Tuning a nanobody against the Fe-S cluster assembly protein HesB

The target was the Fe-S cluster assembly protein HesB from Actinomycetota, or possibly one domain of it.

Target sequence: MLTLTDTAADIVKQIADQVPDADASGLRISTTEQGAETGLTLTAAAVPEPGDQVLDEHGARVFLDETAAAILDDKVLDAQVQPDGAVAFDVAQQS

Starting nanobody, numbered sequentially rather than by an antibody scheme: QLQLVETGGGLVKPGGSLRLSCVVSGFPISSISMAWVRQAPGKELEWVSSIDGDDGRTYYEDSVKGRFTISTDNAKNTLYLQMSSLKPEDTAVYYCARLRRLDDLFILDHWGQGTQVTVSS

The two are predicted to dock like this:
């Protein structure tokens, strides 16, 4: 099951707060492909889609499509504020 | 803070053209990779096109190759998608997004609010 660092959880909450008038908002992670590469698409969402895996880590809600849930099952979602002020999400292996 | 604002959507007849714009605030577009994605009603998000900030290399989903052109204007800090030969199946909300590459995976982690494109007779 995907886990979040404390920093990632805080940022997920901040992203969810940008969704107006939504009490159950969270970060949705879905998959797409560009040639041989698999892409993770991170979006603010007001609700999960049917069939999503729903995670709640201390109020940080993450919704995973079926493929993303499988890819991320042994991973950690991290986030860092970069020197230019932008947030960068990272994916690492669980130890 | 990175902010992305899409404009340029609208209603257009099949065979028509539109140019979408994405104004980037917070840091230079030339230092990042960007993508266009779309979501048709009742469908999942679909990657459409991307452009790498460092070398300007472009990528297109097969169904849009030859019809859509992604580009940037670094002076205006703006990403564009020129769409031509539009079809009803291109009807969707189009979003611009920041793209980051990690080994054999890429992440789309910052999004605009989207702009509606409707292709209908």
């Amino acid at each position: 099951m995907l886990t979040l660092t404390d920093t990632a959880a805080d940022i997920v909450k901040q992203i969810a707060d940008q969704v107006p008038d939504a009490d159950a908002s969270g970060l949705r992670i879905s998959t797409t492909e560009q040639g041989a590469e698999t892409g993770l698409t991170l979006t603010a969402a007001a609700v999960p889609e049917p069939g999503d895996q729903v995670l709640d880590e201390h109020g940080a809600r993450v919704f995973l499509d079926e493929t993303a849930a499988a890819i991320l099952d042994d991973k950690v979602l991290d986030a860092q504020v970069q020197p230019d002020g932008a947030v960068a999400f990272d994916v690492a292996q669980q130890s | 803070q990175l902010q992305l604002v899409e404009t340029g959507g609208g209603l257009v007849k099949p065979g028509g053209s539109l140019r979408l714009s994405c104004v980037v605030s917070g840091f230079p577009i030339s230092s990042i990779s960007m993508a266009w994605v779309r979501q048709a009603p009742g469908k999942e998000l679909e990657w459409v096109s991307s452009i790498d900030g460092d070398d300007g290399r472009t990528y297109y989903e097969d169904s849009v190759k030859g019809r859509f052109t992604i580009s940037t204007d670094n002076a205006k800090n703006t990403l564009y998608l020129q769409m031509s030969s539009l079809k009803p199946e291109d009807t969707a909300v189009y979003y611009c997004a920041r793209l980051r590459r990690l080994d054999d995976l890429f992440i789309l982690d910052h999004w605009g609010q989207g702009t509606q494109v409707t292709v209908s007779s």

All structures and binding changes described here came from computational prediction, and none were measured in the lab.

The first variant carried F106I in the nanobody's CDR3 loop, and the modelled interface deteriorated relative to the starting design, which served as the reference. F106 had rested against target residues T32, Q34, E37, T38 and G39, while its backbone hydrogen bonded to the target backbone at T38 and L40. With isoleucine there, the model could not place the nanobody reliably. A smaller, branched side chain probably could not cover the surface that the flat ring had covered.

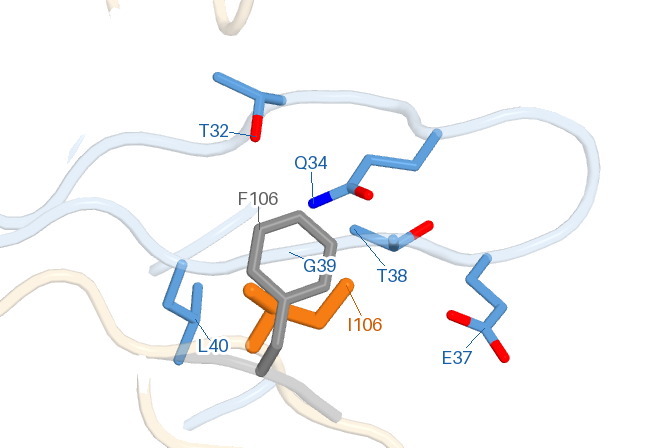
F106I beside target residues T32, Q34, E37, T38, G39 and L40, with the old side chain in gray, the new one in orange and the target's residues in blue. Each close-up shows one of several predicted models, with close polar atoms joined by dashes; some don't hold up in repeat predictions, and the text doesn't count them.

R98D, near the start of CDR3, was predicted to impair binding. The arginine had hydrogen bonded to the backbone of target V87, and the variant had no dependable bound arrangement. Aspartate is much shorter, carries the opposite charge and cannot donate a hydrogen bond from its charged side chain, any of which could have mattered.

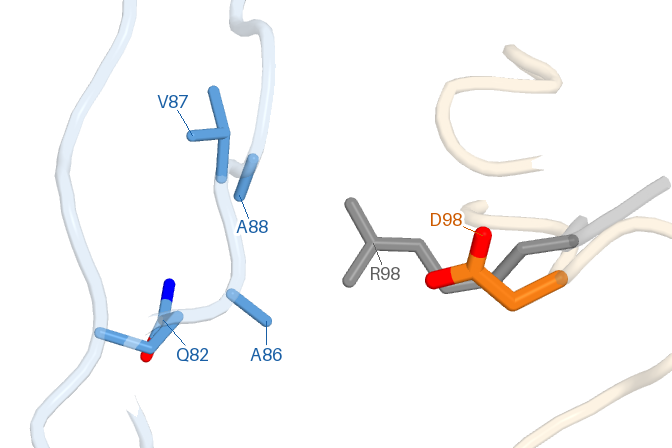
R98D with target residues Q82, A86, V87 and A88.

The CDR3 mutation L108W was disfavored by the calculation. L108 had paired its backbone with those of target L40 and L42, much as neighboring strands do in a sheet, and laid its side chain on target T41. The variant gave no convincing complex. Tryptophan can make the same backbone bonds, but its bulk may have kept the chains from lining up.

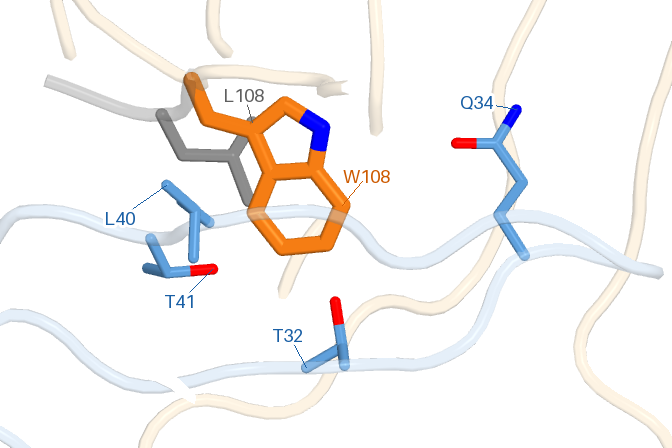
L108W with target residues T32, Q34, L40 and T41.

With L105D, also in CDR3, the nanobody was less likely to bind, by the model. The leucine had leaned on target T38, and its replacement left the binding position uncertain. One plausible reason was the cost of pulling a charged carboxylate out of water and against the target.

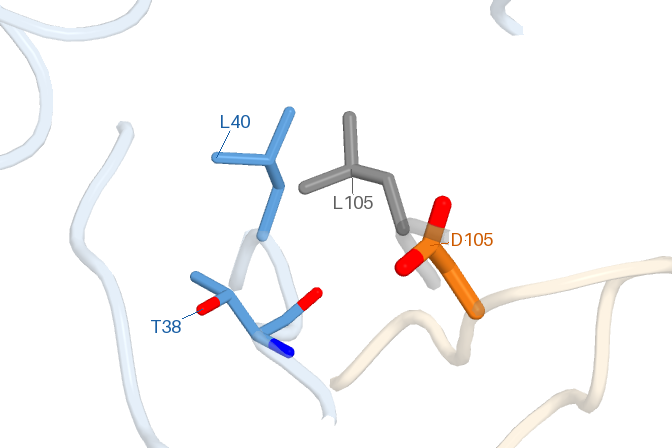
L105D near target residues T38 and L40.

R101K exchanged one positive CDR3 residue for another, and the modelled interface deteriorated. R101 had formed a salt bridge with target E37. Although lysine kept the charge, the model no longer settled on a complex, suggesting that arginine's reach or its broad hydrogen bonding group also counted.

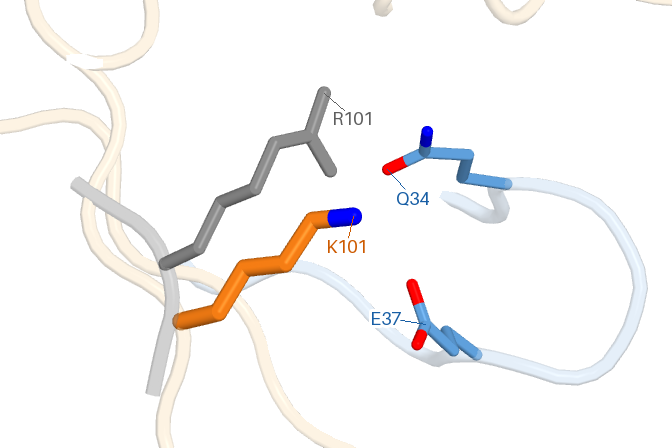
R101K alongside target residues Q34 and E37.

Combining F106K and L108I in CDR3 was predicted to impair binding. The pair removed the ring that had covered the target around T32 and E37, and reshaped the side chain lying on target T41. Both binder positions had also made backbone bonds to the target. No reliable complex emerged, and the effects of the two mutations could not be separated.

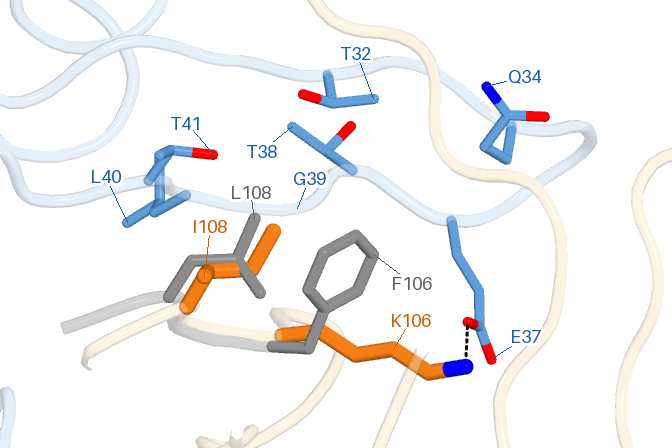
F106K and L108I with target residues T32, Q34 and E37 through T41.

The calculation disfavored S50A in CDR2. The serine had hydrogen bonded to target Q34, and with alanine the nanobody's placement became doubtful. Since the two residues differ only by a hydroxyl, this small polar contact outside CDR3 appeared to be useful.

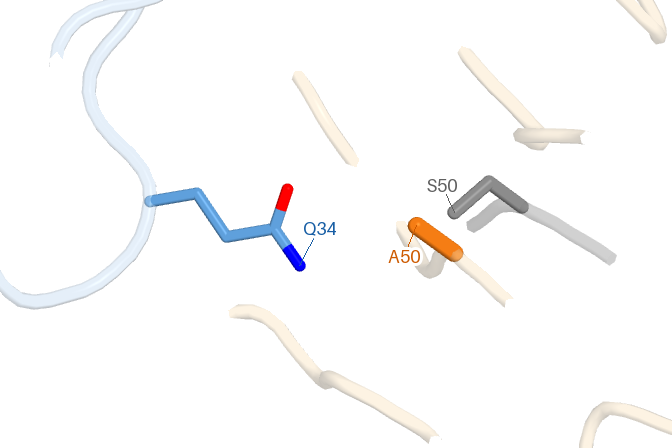
S50A next to target residue Q34.

L99G, in CDR3, made binding less likely in the model. L99 had only grazed target Q34, so direct contacts did little to explain why the variant lacked a well-defined complex. Glycine may have loosened the loop, or the leucine may have supported the nanobody's own structure.

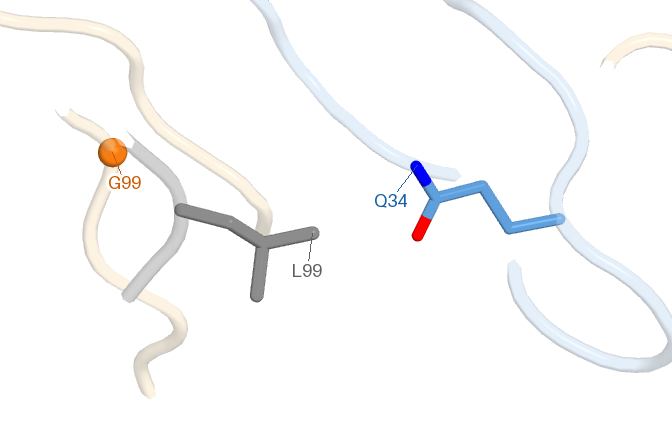
L99G with target residue Q34.

The neighboring mutation R100Y caused the modelled interface to deteriorate. R100 had lain against target A88, hydrogen bonded to the backbone of target F89 and formed a salt bridge with target D90. The tyrosine variant could not be positioned with confidence, perhaps because a rigid, neutral ring was a poor substitute for a flexible, charged hydrogen bond donor.

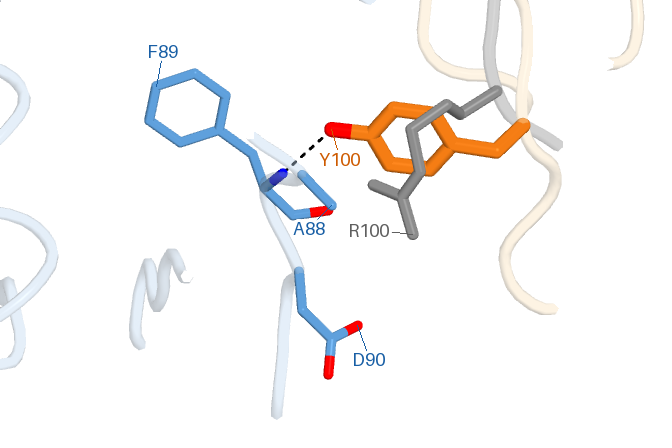
R100Y with target residues A88, F89 and D90.

L105F, in CDR3, was predicted to improve binding greatly, and this variant replaced the starting design as the reference. Where leucine had touched only target T38, phenylalanine also reached target L40, I71 and V91. Covering these hydrophobic side chains was a likely source of the gain, and their proximity could also explain why aspartate had fared poorly here. Elsewhere, the nanobody's framework residue E44 gained a salt bridge with target R28, while its H110 lost a hydrogen bond to the backbone of target V87.

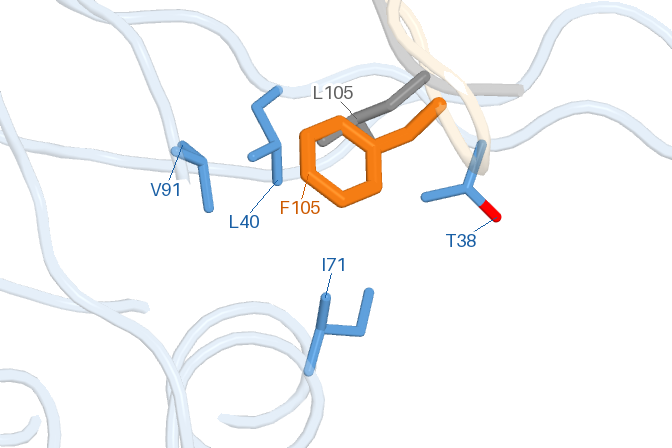
L105F among target residues T38, L40, I71 and V91.

Added to the new reference, H110R at the end of CDR3 was disfavored by the calculation. The histidine had no consistent target contact in this background, and arginine merely brushed target A86 and V87. Such sparse contacts did not explain the decline.

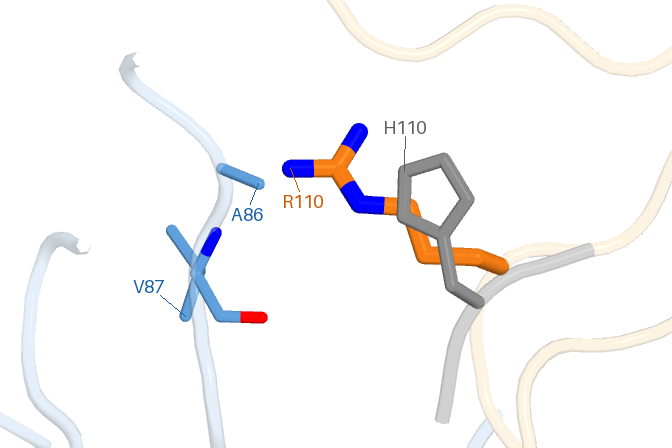
H110R near target residues A86 and V87.

With the CDR3 mutation L108N, the modelled interface deteriorated sharply. In the reference, L108 still paired with the backbone of target L40 and L42 and rested on target T41, whereas the variant gave no trustworthy complex. Polar asparagine and bulky tryptophan had both done poorly, suggesting that this backbone pairing benefited from a medium-sized hydrophobic side chain.

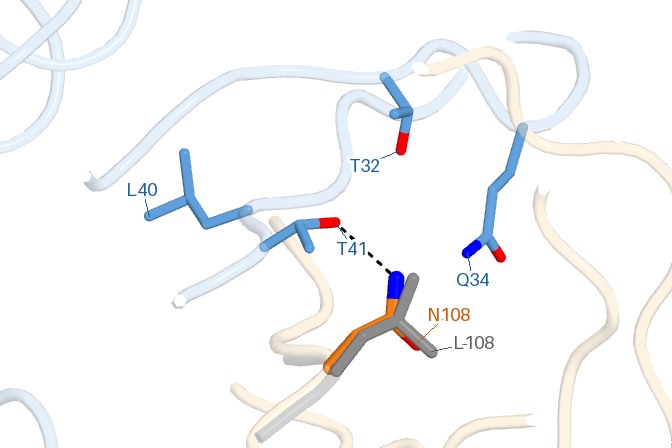
L108N with target residues T32, Q34, L40 and T41.

A variant carrying R100M and H110I, both in CDR3, was far less likely to bind, by the model, and its bound position was unresolved. R100 had kept its hydrogen bond to the backbone of target F89, while H110 had no steady partner. Losing arginine's polar group was a tempting explanation, in line with R100Y, but neither mutation was tested alone.

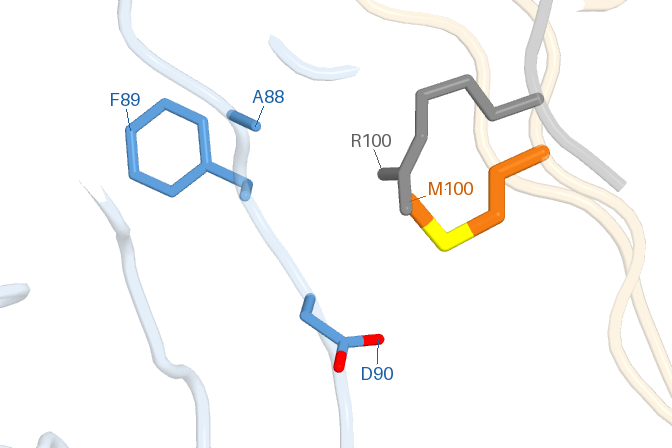
R100M with target residues A88, F89 and D90.

F106R, in CDR3, was predicted to impair binding severely. The reference's phenylalanine still covered target T32, Q34, E37, T38 and G39. Arginine could in principle have paired with the acidic target E37, yet the model found no convincing way to seat the variant. Together with the isoleucine and lysine variants, this suggested that the site valued an aromatic face over a complementary charge.

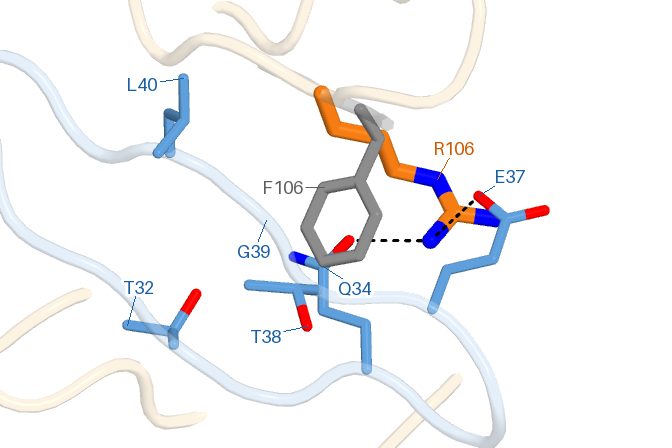
F106R with target residues T32, Q34 and E37 through L40.

D109E lengthened an acidic CDR3 side chain by one carbon, and the modelled interface improved. The variant became the reference, carrying both L105F and D109E. Like the aspartate before it, glutamate lay against target L42 and hydrogen bonded to the backbone of target F89, so its own contacts did not account for the gain.

The differences appeared elsewhere. The nanobody's H110 now paired its backbone with that of target L42, made a backbone hydrogen bond to target T43 and rested against that threonine. Meanwhile, binder E44 lost its salt bridge with target R28, binder W47 its packing against target T32, and binder R98 a hydrogen bond to target Q82. Longer pairing along the target strand may have outweighed those losses.

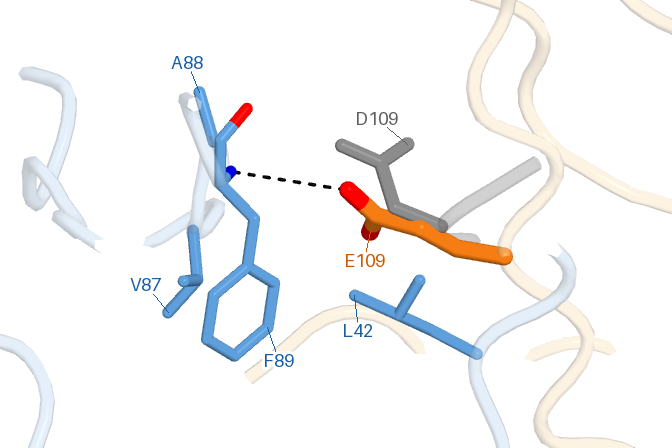
D109E with target residues L42, V87, A88 and F89.

I107L, in CDR3, left predicted binding essentially unchanged, and the reference stayed as it was. Isoleucine had touched target L42, whereas leucine touched target L40 and V91. The mutation seemed to trade one hydrophobic contact surface for another of similar value.

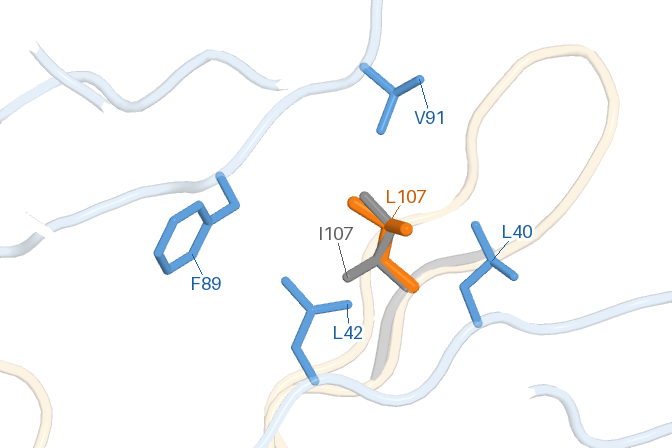
I107L among target residues L40, L42, F89 and V91.

F105T together with I107L was favored by the calculation, and both mutations were carried into a new reference. F105 had been resting on target L40 and V91, while threonine instead hydrogen bonded to the backbone of target T38. At binder position 107, contact shifted from target L42 to target L40 and F89. The nanobody's R101 also gained a hydrogen bond to target Q34 and its L108 regained contact with target T41, although its F106 lost the backbone bond to target T38.

Because I107L alone had been neutral, the comparison pointed to F105T as helpful, at least with leucine at 107. Threonine was never tested beside the original isoleucine. One reading was that L107 kept target L40 covered, freeing binder position 105 to exchange hydrophobic packing for a neutral polar contact.

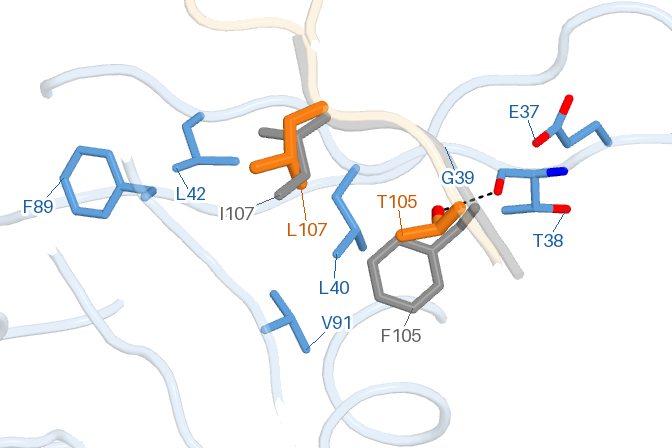
F105T and I107L with target residues E37 through L40, L42, F89 and V91.

The CDR3 pair R101F and T105P was strongly disfavored by the calculation, which produced no reliable complex. R101 had bonded to target Q34 and E37, and T105 to the backbone of target T38. Neither new side chain could supply those polar interactions, and proline may also have distorted the loop. Either mutation, or both, could have been responsible.

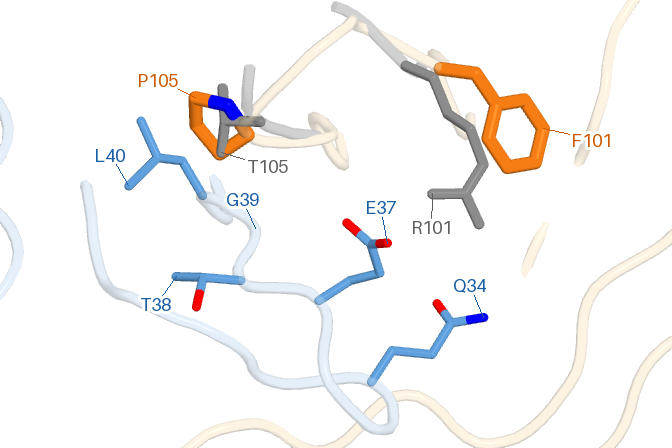
R101F and T105P with target residues Q34 and E37 through L40.

The best design overall carried L105T, I107L and D109E relative to the start, with position 105 having passed through phenylalanine. Its interface was modelled with confidence, and it was predicted to be far more likely to bind than the starting nanobody.

Final sequence: QLQLVETGGGLVKPGGSLRLSCVVSGFPISSISMAWVRQAPGKELEWVSSIDGDDGRTYYEDSVKGRFTISTDNAKNTLYLQMSSLKPEDTAVYYCARLRRLDDTFLLEHWGQGTQVTVSS

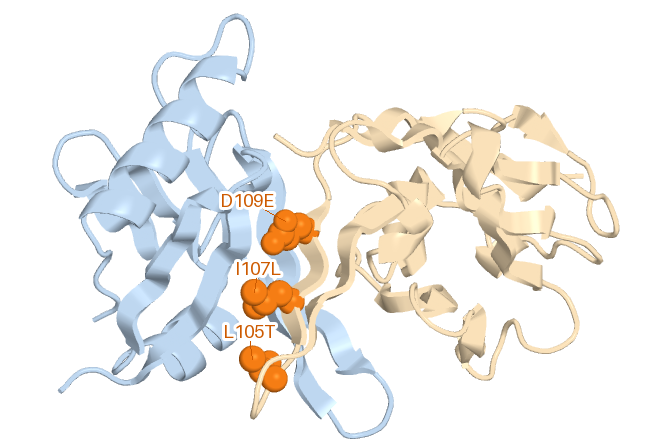
The whole final complex, with the target in pale blue, the nanobody in pale orange and the side chains that differ from the start as orange spheres.

Against this target, the predictions favored a CDR3 that ran along the target strand from L40 to T43, held by backbone hydrogen bonds from binder positions 106, 108 and 110. They preferred an aromatic phenylalanine at 106 and a medium-sized hydrophobic leucine at 108. Position 107 accepted either isoleucine or leucine. Position 105 did well with a phenylalanine reaching hydrophobic target residues and, beside L107, better with a hydrogen bonding threonine. Glutamate was preferred to aspartate at 109, perhaps indirectly, as it was not among the final design's interface contacts.

Around that core, the model favored keeping the binder's arginines at 98, 100 and 101, which respectively engaged the target's V87 backbone, its F89 backbone, and its Q34 and E37. In the final complex, the nanobody's framework W111 also lay against a largely hydrophobic target patch of I15, L27, L42, T43 and F89, though no mutation tested its importance.

The predictions argued against replacing those arginines, even with lysine at 101, and against removing the ring at 106, placing a bulky or polar residue at 108, or introducing aspartate at 105 or arginine at 110. They also disfavored trimming the binder's S50 to alanine or L99 to glycine. Proline at 105 remained suspect, although it was only tried alongside another mutation.